# Side-chain preferences of a nanobody against thioredoxin

The surface of thioredoxin covered by this nanobody consists mostly of loops. It includes the tryptophan, cysteine and proline of the active-site region, neighbouring stretches of exposed backbone, and an acidic patch to one side. All structures and binding effects described here are computed predictions, and none is an experimental observation.

Thioredoxin sequence: MSGKIVDITNDIFQEAVVKADVPVVVDFWASWCGPCRMVAPIMEELAEEFDGKIKVSKVNVDDQGELAAQFRIMSIPTVLIFKDGQIAEKIVGARAKGEFVELIEKHL

Starting nanobody (VHH) sequence: EVQLVESGGGLVQPGGSLRLSCAASGFTVGSVPMAWYRQAPGKGRELVAGISSDGSLIYADSVKGRFTISRDNAKNTLYLQMNSLRPEDTAVYYCAAYIDSPSGIDVEIHWGQGTLVTVSS

Co-folded model of the target and the binder:
């Protein structure tokens, strides 16, 4: 799993995100979303750079509508950073990598 | 203001057909990706069919060959033709539109209120 982004479903959300012992970066996305394509390579870089310090995962909103509704995802891409099972940061829209790094480092 | 209003749901026997409509206001139907989702009792929403702004289509495997998504730009309306209906198609069906924000950094998701389809003997 090192450097690998996990696809999150409703069934595994508790184990993969809520019960995680490191911060979890969760990218809510869809294949038809142009700005989401700008965020995807950034998530890959973060997964590699913060290996062992965070987990990086993604939720396809087309498949996981219940999770999107639960977290009131009103636009995509939206990246949530979870810490100790709670939302610590919410980043809406395509952003530069440095903005994600800054917010991740706040919660290490 | 963006609004999506679904209609056409109802009770139908297995093997029957229904056509759902989604009347849109506040945007032009042909200008953005749109989709039909459904939510069966006790389950999450799932994608049924989508149509991109360029006309490209996507269907869930469970509905391929039976359902057809289409749009009528003159009426500003999205449709879902559902044929050969099965009890497992029973759900509330939602229309969704994916509207680029003015800044271009995100896509806003707009939902209708849903229309109930019940497939039962």
């Amino acid at each position: 799993m090192s450097g690998k982004i996990v696809d999150i479903t409703n069934d595994i959300f508790q184990e993969a995100v809520v019960k995680a012992d490191v911060p979890v970066v969760v990218d809510f996305w869809a294949s038809w979303c142009g700005p989401c394509r700008m965020v995807a390579p950034i998530m890959e870089e973060l997964a590699e750079e913060f290996d062992g310090k965070i987990k990086v995962s993604k939720v396809n909103v087309d498949d996981q509508g219940e999770l999107a509704a639960q977290f009131r995802i009103m636009s995509i891409p939206t990246v949530l950073i979870f810490k100790d099972g709670q939302i610590a940061e919410k980043i809406v829209g395509a952003r530069a990598k440095g903005e994600f790094v800054e917010l991740i480092e706040k919660h290490l | 203001e963006v609004q999506l209003v679904e209609s056409g749901g109802g009770l139908v026997q297995p093997g029957g057909s229904l056509r759902l409509s989604c009347a849109a206001s506040g945007f032009t139907v042909g200008s953005v990706p749109m989709a039909w989702y459904r939510q069966a009792p006790g389950k999450g929403r799932e994608l049924v069919a989508g149509i991109s702004s360029d006309g490209s289509l996507i269907y869930a495997d469970s509905v391929k060959g039976r359902f057809t998504i289409s749009r009528d730009n003159a009426k500003n309306t999205l449709y879902l033709q559902m044929n050969s209906l099965r009890p497992e198609d029973t759900a509330v069906y939602y229309c969704a539109a994916y509207i680029d924000s003015p800044s271009g950094i995100d896509v806003e998701i707009h939902w209708g209120q849903g229309t109930l389809v019940t497939v039962s003997s």

Residues are numbered sequentially along each chain, without an antibody numbering scheme. The starting binder relies mainly on CDR3, whose Ile105, Val107 and Ile109 form backbone hydrogen bonds with target Ala94, Ile76 and Met74, respectively. Binder Tyr98 and Val107 lie against target Trp32, while framework residues Tyr37 and Leu47 meet target Asp62. Each variant is compared with the template, the best design up to that point.

## 1. Y98M/E108N

Y98M/E108N is flagged as possibly neutral for predicted affinity. In CDR3, methionine rests against target Trp32 as tyrosine does, whereas Asn108 only grazes target Met74 and Ser75, giving up the glutamate's packing on Ser75. Binder Ile109 gains contact with Trp32. These shifts may be unimportant or may offset each other, and neither mutation is kept.

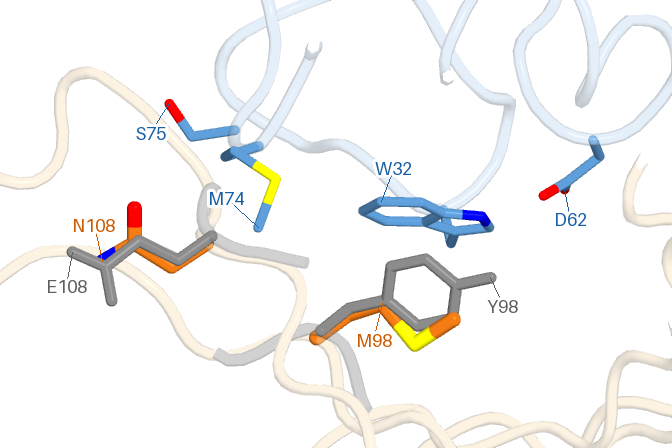
Y98M/E108N, with old side chains in gray, new ones in orange, and target Trp32, Asp62, Met74 and Ser75 in blue. Dashes in these pictures mark polar contacts in a single prediction; some don't hold up in repeat predictions, and the text doesn't count them.

## 2. V107I

The V107I variant's predicted affinity is essentially maintained. In the template, this CDR3 valine sits against target Trp32 and Pro35 and pairs its backbone with target Ile76. Isoleucine is a similarly branched hydrocarbon, but its position cannot be modelled reliably, so contacts offer no explanation. Valine stays.

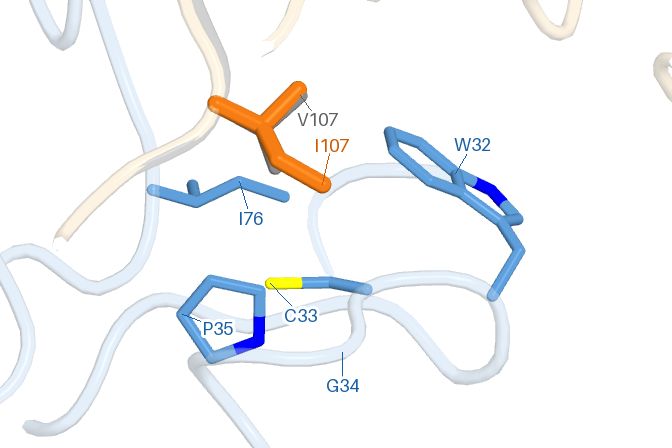
V107I beside target Trp32, Cys33, Pro35 and Ile76.

## 3. P33R

With P33R in place, predicted binding rises sharply. The CDR1 proline has no stable contact with thioredoxin, whereas arginine reaches target Trp32. Its long chain and flat, positively charged end suit an aromatic ring, which may explain the gain, although removing proline could also relax the loop. Binder Tyr37 and Asp106 lose their packing against target Asp62 and Val92, respectively. This variant becomes the template.

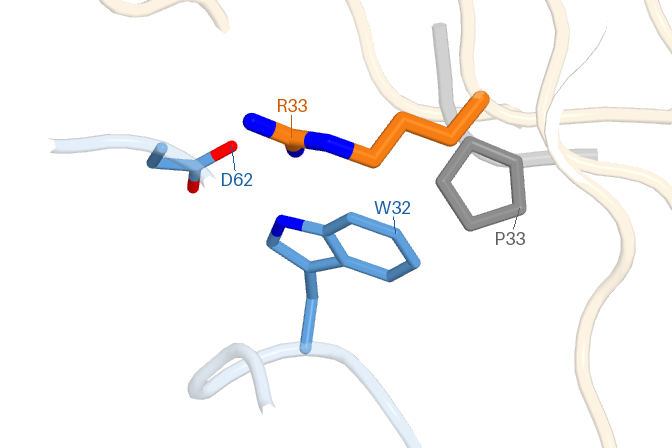
P33R with target Trp32 and Asp62.

## 4. D106W

According to the model, D106W probably does not alter affinity. The CDR3 aspartate hydrogen-bonds to target Ser75 and lies against it. Tryptophan forfeits that bond but spreads across target Ser75, Val92 and Gly93, while binder Ile105 loses contact with Gly93. The broader nonpolar contact may just repay these losses. The template is unchanged.

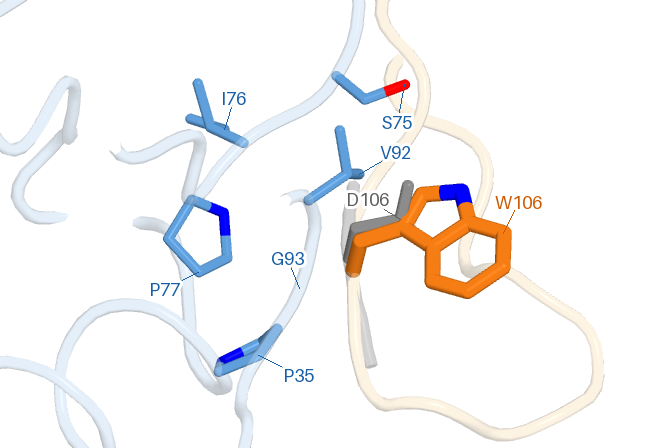
D106W among target Ser75, Pro77, Val92 and Gly93.

## 5. I109H

The prediction for I109H points to a loss of affinity. Histidine preserves this CDR3 position's backbone pairing and packing with target Met74, and adds a hydrogen bond to that residue's backbone. The contacts therefore do not explain the decline, though shielding a polar ring from water may cost more than the new bond returns. Ile109 is retained.

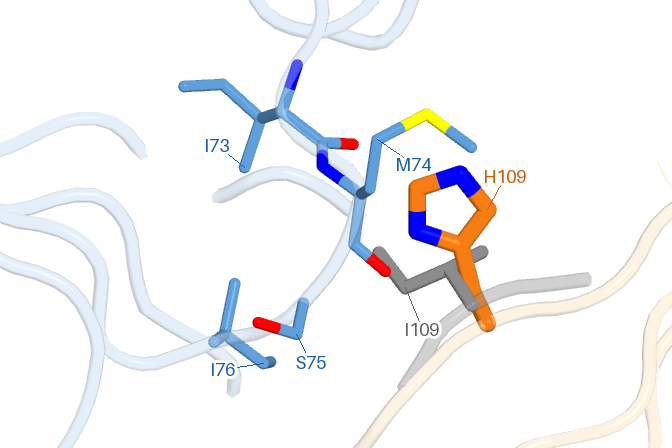
I109H alongside target Ile73, Met74, Ser75 and Ile76.

## 6. V107W

The V107W variant's computed affinity decreases greatly. Valine fits against target Trp32 and Pro35 while bonding to the backbone of Ile76, but no dependable placement emerges for tryptophan. The indole may simply be too bulky for this site, an inference that rests on its size alone. The mutation is discarded.

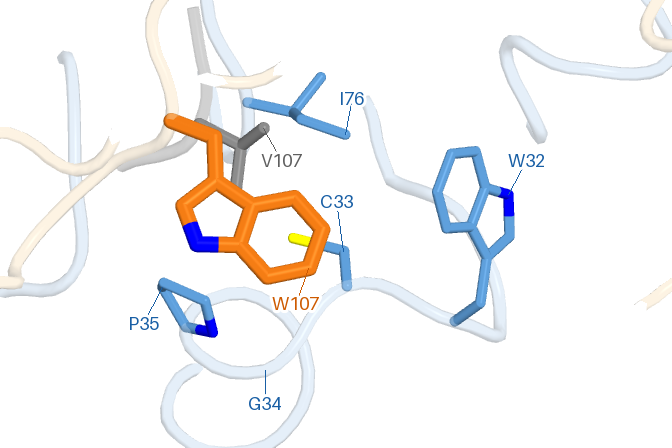
V107W near target Trp32, Cys33, Pro35 and Ile76.

## 7. R33T/I105L

With R33T/I105L in place, modelled binding falls. Threonine in CDR1 still touches target Trp32, although it lacks arginine's length and charge. In CDR3, leucine keeps the backbone bond to target Ala94 and leans on that residue instead of Gly93. This variant alone cannot assign the loss to either mutation, and neither is carried forward.

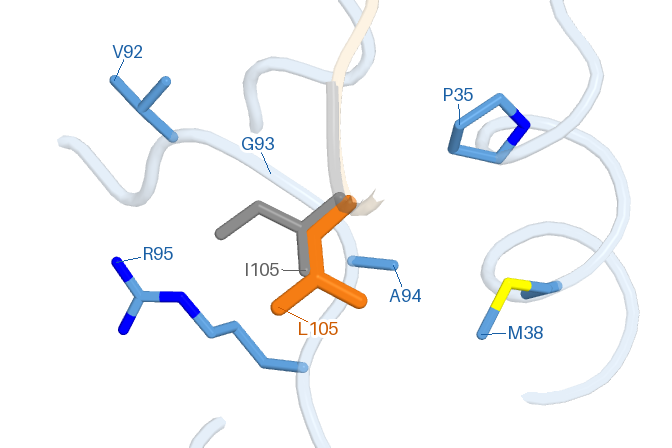
I105L with target Val92, Gly93, Ala94 and Arg95.

## 8. R33T

By the model's estimate, R33T alone probably lowers affinity. Contact with target Trp32 persists at position 33, but binder Val107 loses its packing on Trp32, and binder Ile109 its packing on target Met74. A short CDR1 side chain thus appears to affect how CDR3 sits. R33T could account for the preceding loss without any harm from I105L. Arg33 stays.

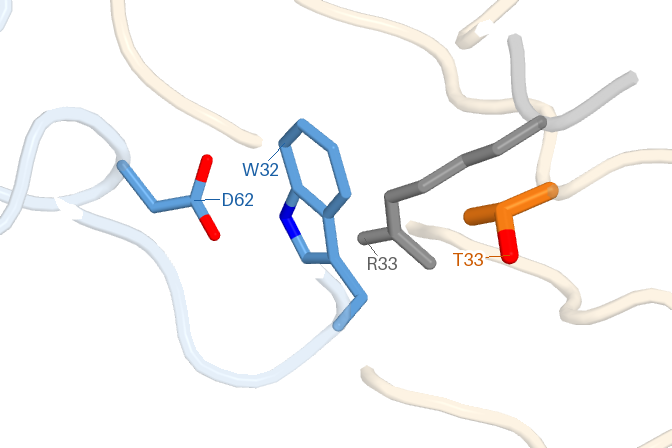
R33T beside target Trp32 and Asp62.

## 9. R33Y

R33Y is flagged for a possible loss of predicted affinity. Tyrosine lies against target Trp32, as arginine does, so the contacts do not distinguish them. A large, flat side chain is apparently insufficient, and arginine's charge or flexibility may matter near the acidic patch. The template keeps arginine.

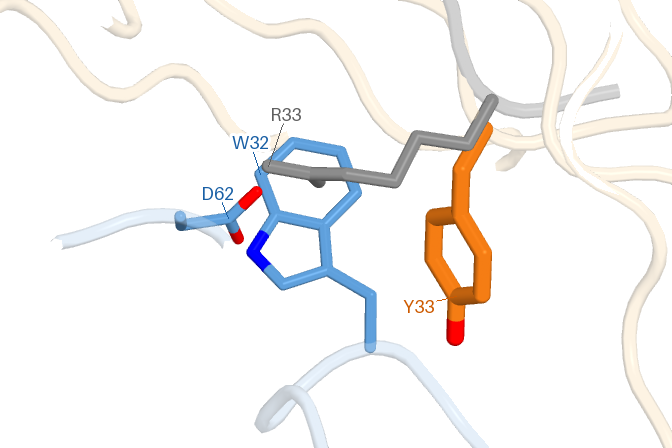
R33Y with target Trp32 and Asp62.

## 10. V107H

The V107H variant's predicted affinity decreases. Histidine retains valine's contacts with target Trp32, Pro35 and Ile76 and also reaches Cys33. Elsewhere, binder Arg33 gains a salt bridge to target Asp62, and binder Ile105 settles against target Ala94. A loss despite these additions suggests that a polar ring is poorly suited to this largely nonpolar site. The mutation is not adopted.

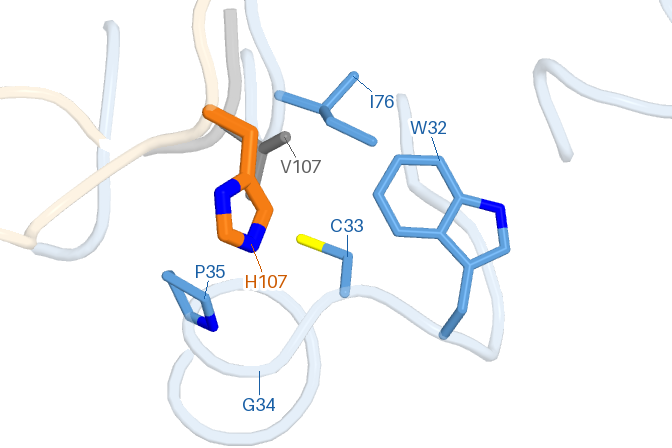
V107H among target Trp32, Cys33, Pro35 and Ile76.

## 11. I58R/V107L

With I58R/V107L in place, computed binding rises substantially. In CDR2, Ile58 has no lasting target contact, whereas arginine lies against target Asp62 and forms salt bridges with Asp62 and Asp63. In CDR3, leucine keeps valine's contacts and extends to target Cys33 without introducing polar atoms. Binder Arg33 also gains a salt bridge to Asp62, and binder Ile105 packs against target Ala94.

Charge pairing and a closer hydrophobic fit are both plausible causes, and this comparison cannot separate them. Both mutations enter the template.

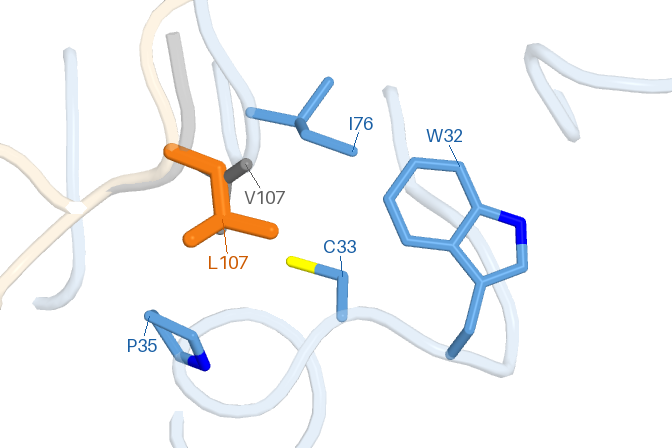
V107L against target Trp32, Cys33, Pro35 and Ile76.

## 12. R33H

According to the model, R33H probably leaves affinity about the same. Histidine gives up the salt bridge to target Asp62 but stays against target Trp32 and forms a hydrogen bond with it. One polar interaction seems able to replace another, provided the packing remains. Arg33 is retained.

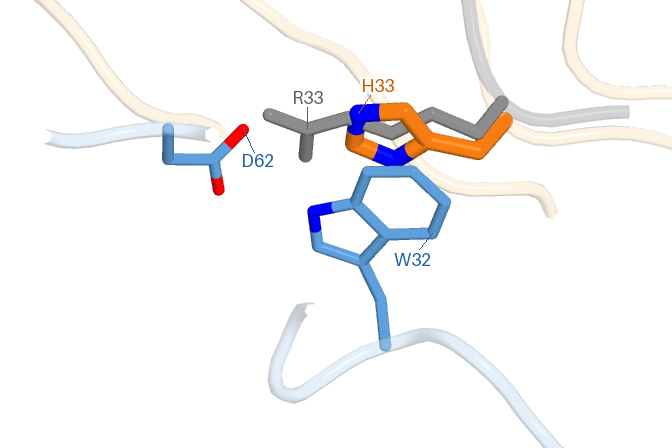
R33H near target Trp32 and Asp62.

## 13. R58G/I109V

The prediction for R58G/I109V indicates little change in affinity. Glycine removes the CDR2 arginine's contacts with target Asp62 and Asp63. Valine keeps the backbone bond and packing with target Met74 but no longer reaches Ser75.

The Arg58 salt bridges thus appear dispensable, which hints that Leu107 supplies much of the gain in variant 11. Compensation by Val109 cannot be excluded, however. The template keeps Arg58 and Ile109.

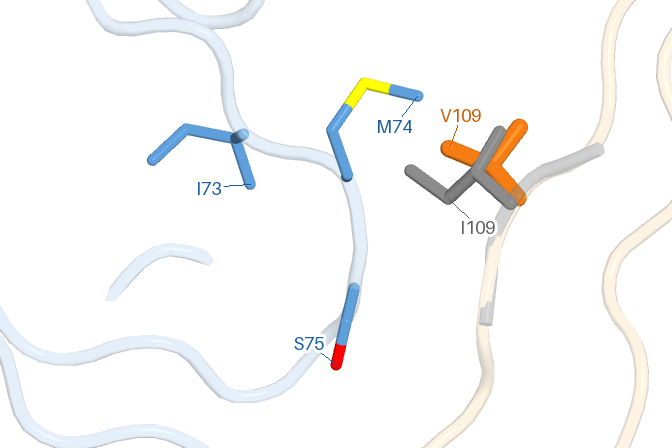
I109V beside target Ile73, Met74 and Ser75.

## 14. L107M

The L107M variant's modelled affinity decreases. Like leucine, methionine touches target Trp32, Cys33 and Pro35 and preserves the backbone bond to Ile76, so the contacts leave the loss unexplained. Its flexible, unbranched chain may fill the space less snugly or cost more to hold still. Leucine stays.

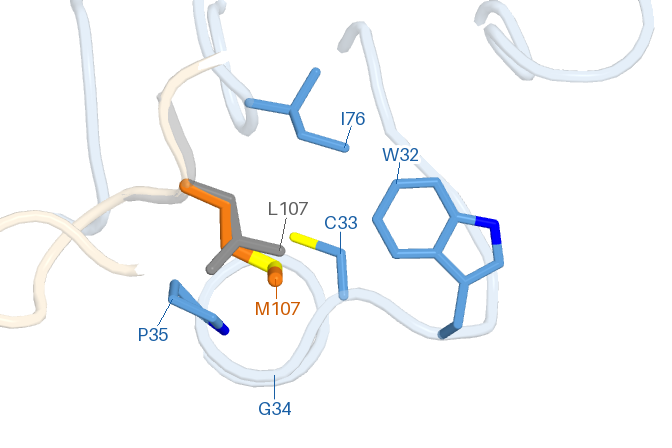
L107M with target Trp32, Cys33, Pro35 and Ile76.

## 15. R33Y

With R33Y placed in the template that now carries Arg58 and Leu107, predicted binding falls again. Tyrosine maintains contact with target Trp32 but cannot form arginine's salt bridge to target Asp62. Unlike histidine, it gains no hydrogen bond to Trp32, and a new bond from binder Tyr37 to Asp62 apparently does not make up the difference. The mutation is set aside.

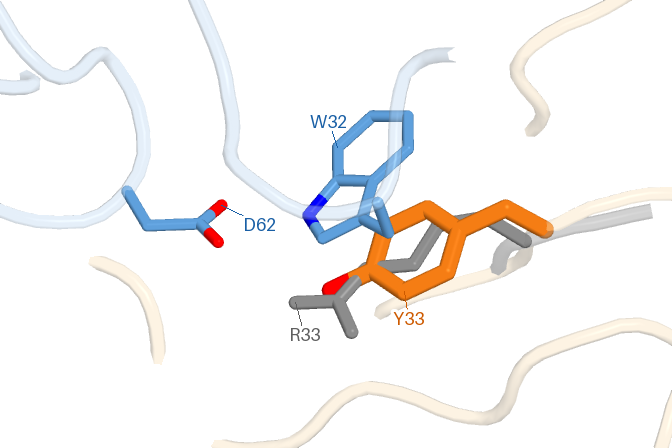
R33Y alongside target Trp32 and Asp62.

## 16. S52D/D106E

In the model, S52D/D106E probably lowers affinity. Aspartate in CDR2 only brushes target Trp32, as serine does. In CDR3, the longer glutamate remains against target Ser75 and Val92 but loses the hydrogen bond to Ser75, and binder Leu107 loses contact with target Pro35. Either a disturbed CDR3 or added negative charge facing a partly acidic surface could be responsible. Neither mutation is kept.

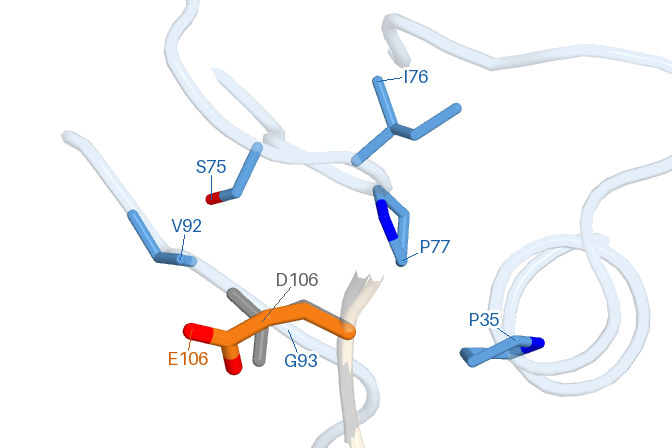
D106E among target Pro35, Ser75, Val92 and Gly93.

## 17. S52N

S52N is flagged for a gain in predicted affinity. Where the CDR2 serine scarcely reaches target Trp32, asparagine packs against it. The larger, uncharged amide plausibly covers more of the indole, adding to the contacts from CDR1 and CDR3. This variant becomes the template.

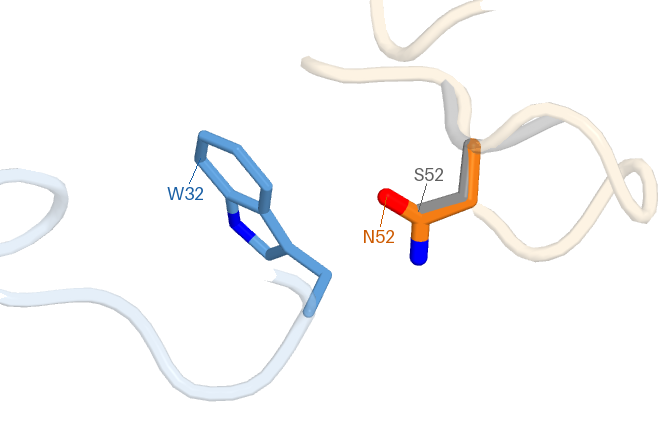
S52N beside target Trp32.

## 18. L107D

The L107D variant's predicted affinity decreases steeply. Aspartate keeps the backbone bond to target Ile76 and the contact with Trp32, but loses leucine's packing against Cys33 and Pro35. It probably both underfills the site and places a charge in nonpolar surroundings. Leu107 is retained.

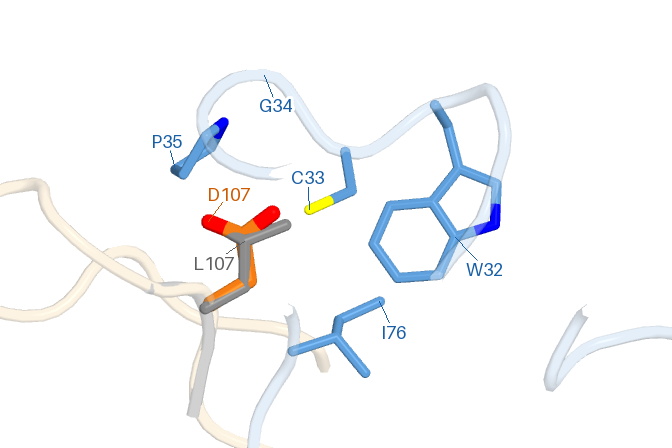
L107D near target Trp32, Cys33, Pro35 and Ile76.

## The resulting design and the target's preferences

The best design overall is variant 17, which carries P33R/S52N/I58R/V107L and is predicted to bind far better than the starting nanobody, with a confidently modelled interface.

Final sequence: EVQLVESGGGLVQPGGSLRLSCAASGFTVGSVRMAWYRQAPGKGRELVAGINSDGSLRYADSVKGRFTISRDNAKNTLYLQMNSLRPEDTAVYYCAAYIDSPSGIDLEIHWGQGTLVTVSS

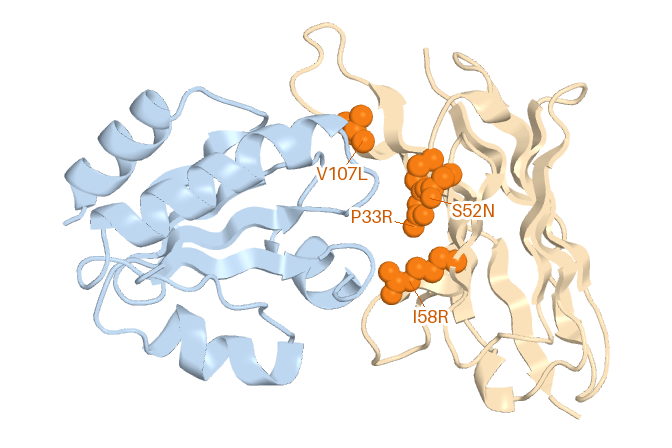
The whole final complex, with thioredoxin in pale blue, the nanobody in pale orange and the side chains of P33R/S52N/I58R/V107L as orange spheres.

The predictions favor a binder that pairs the backbone of CDR3 positions 105, 107 and 109 with target Ala94, Ile76 and Met74, and surrounds target Trp32 from all three CDRs. Binder position 107 is particularly sensitive and prefers a branched, aliphatic side chain of moderate size. Leucine, which spans target Trp32, Cys33 and Pro35, is the best-supported choice, although its advantage over valine is never isolated. Methionine and histidine fare worse than the residues they replace, and tryptophan and aspartate much worse.

Binder position 33 appears to want packing on target Trp32 together with the capacity for a polar interaction, as offered by arginine or histidine. Proline, threonine and tyrosine are disfavored there. At binder position 52, a neutral asparagine that reaches the same tryptophan is preferred to serine.

Other binder positions allow more latitude. Position 106 accepts tryptophan in place of aspartate, and the pairs Y98M/E108N and R58G/I109V are tolerated, but I109H and the pair S52D/D106E are best avoided. Added hydrogen bonds and salt bridges do not reliably raise predicted affinity. What the predictions favor is a well-fitted nonpolar side chain beside the active site, with close, chemically compatible packing around target Trp32.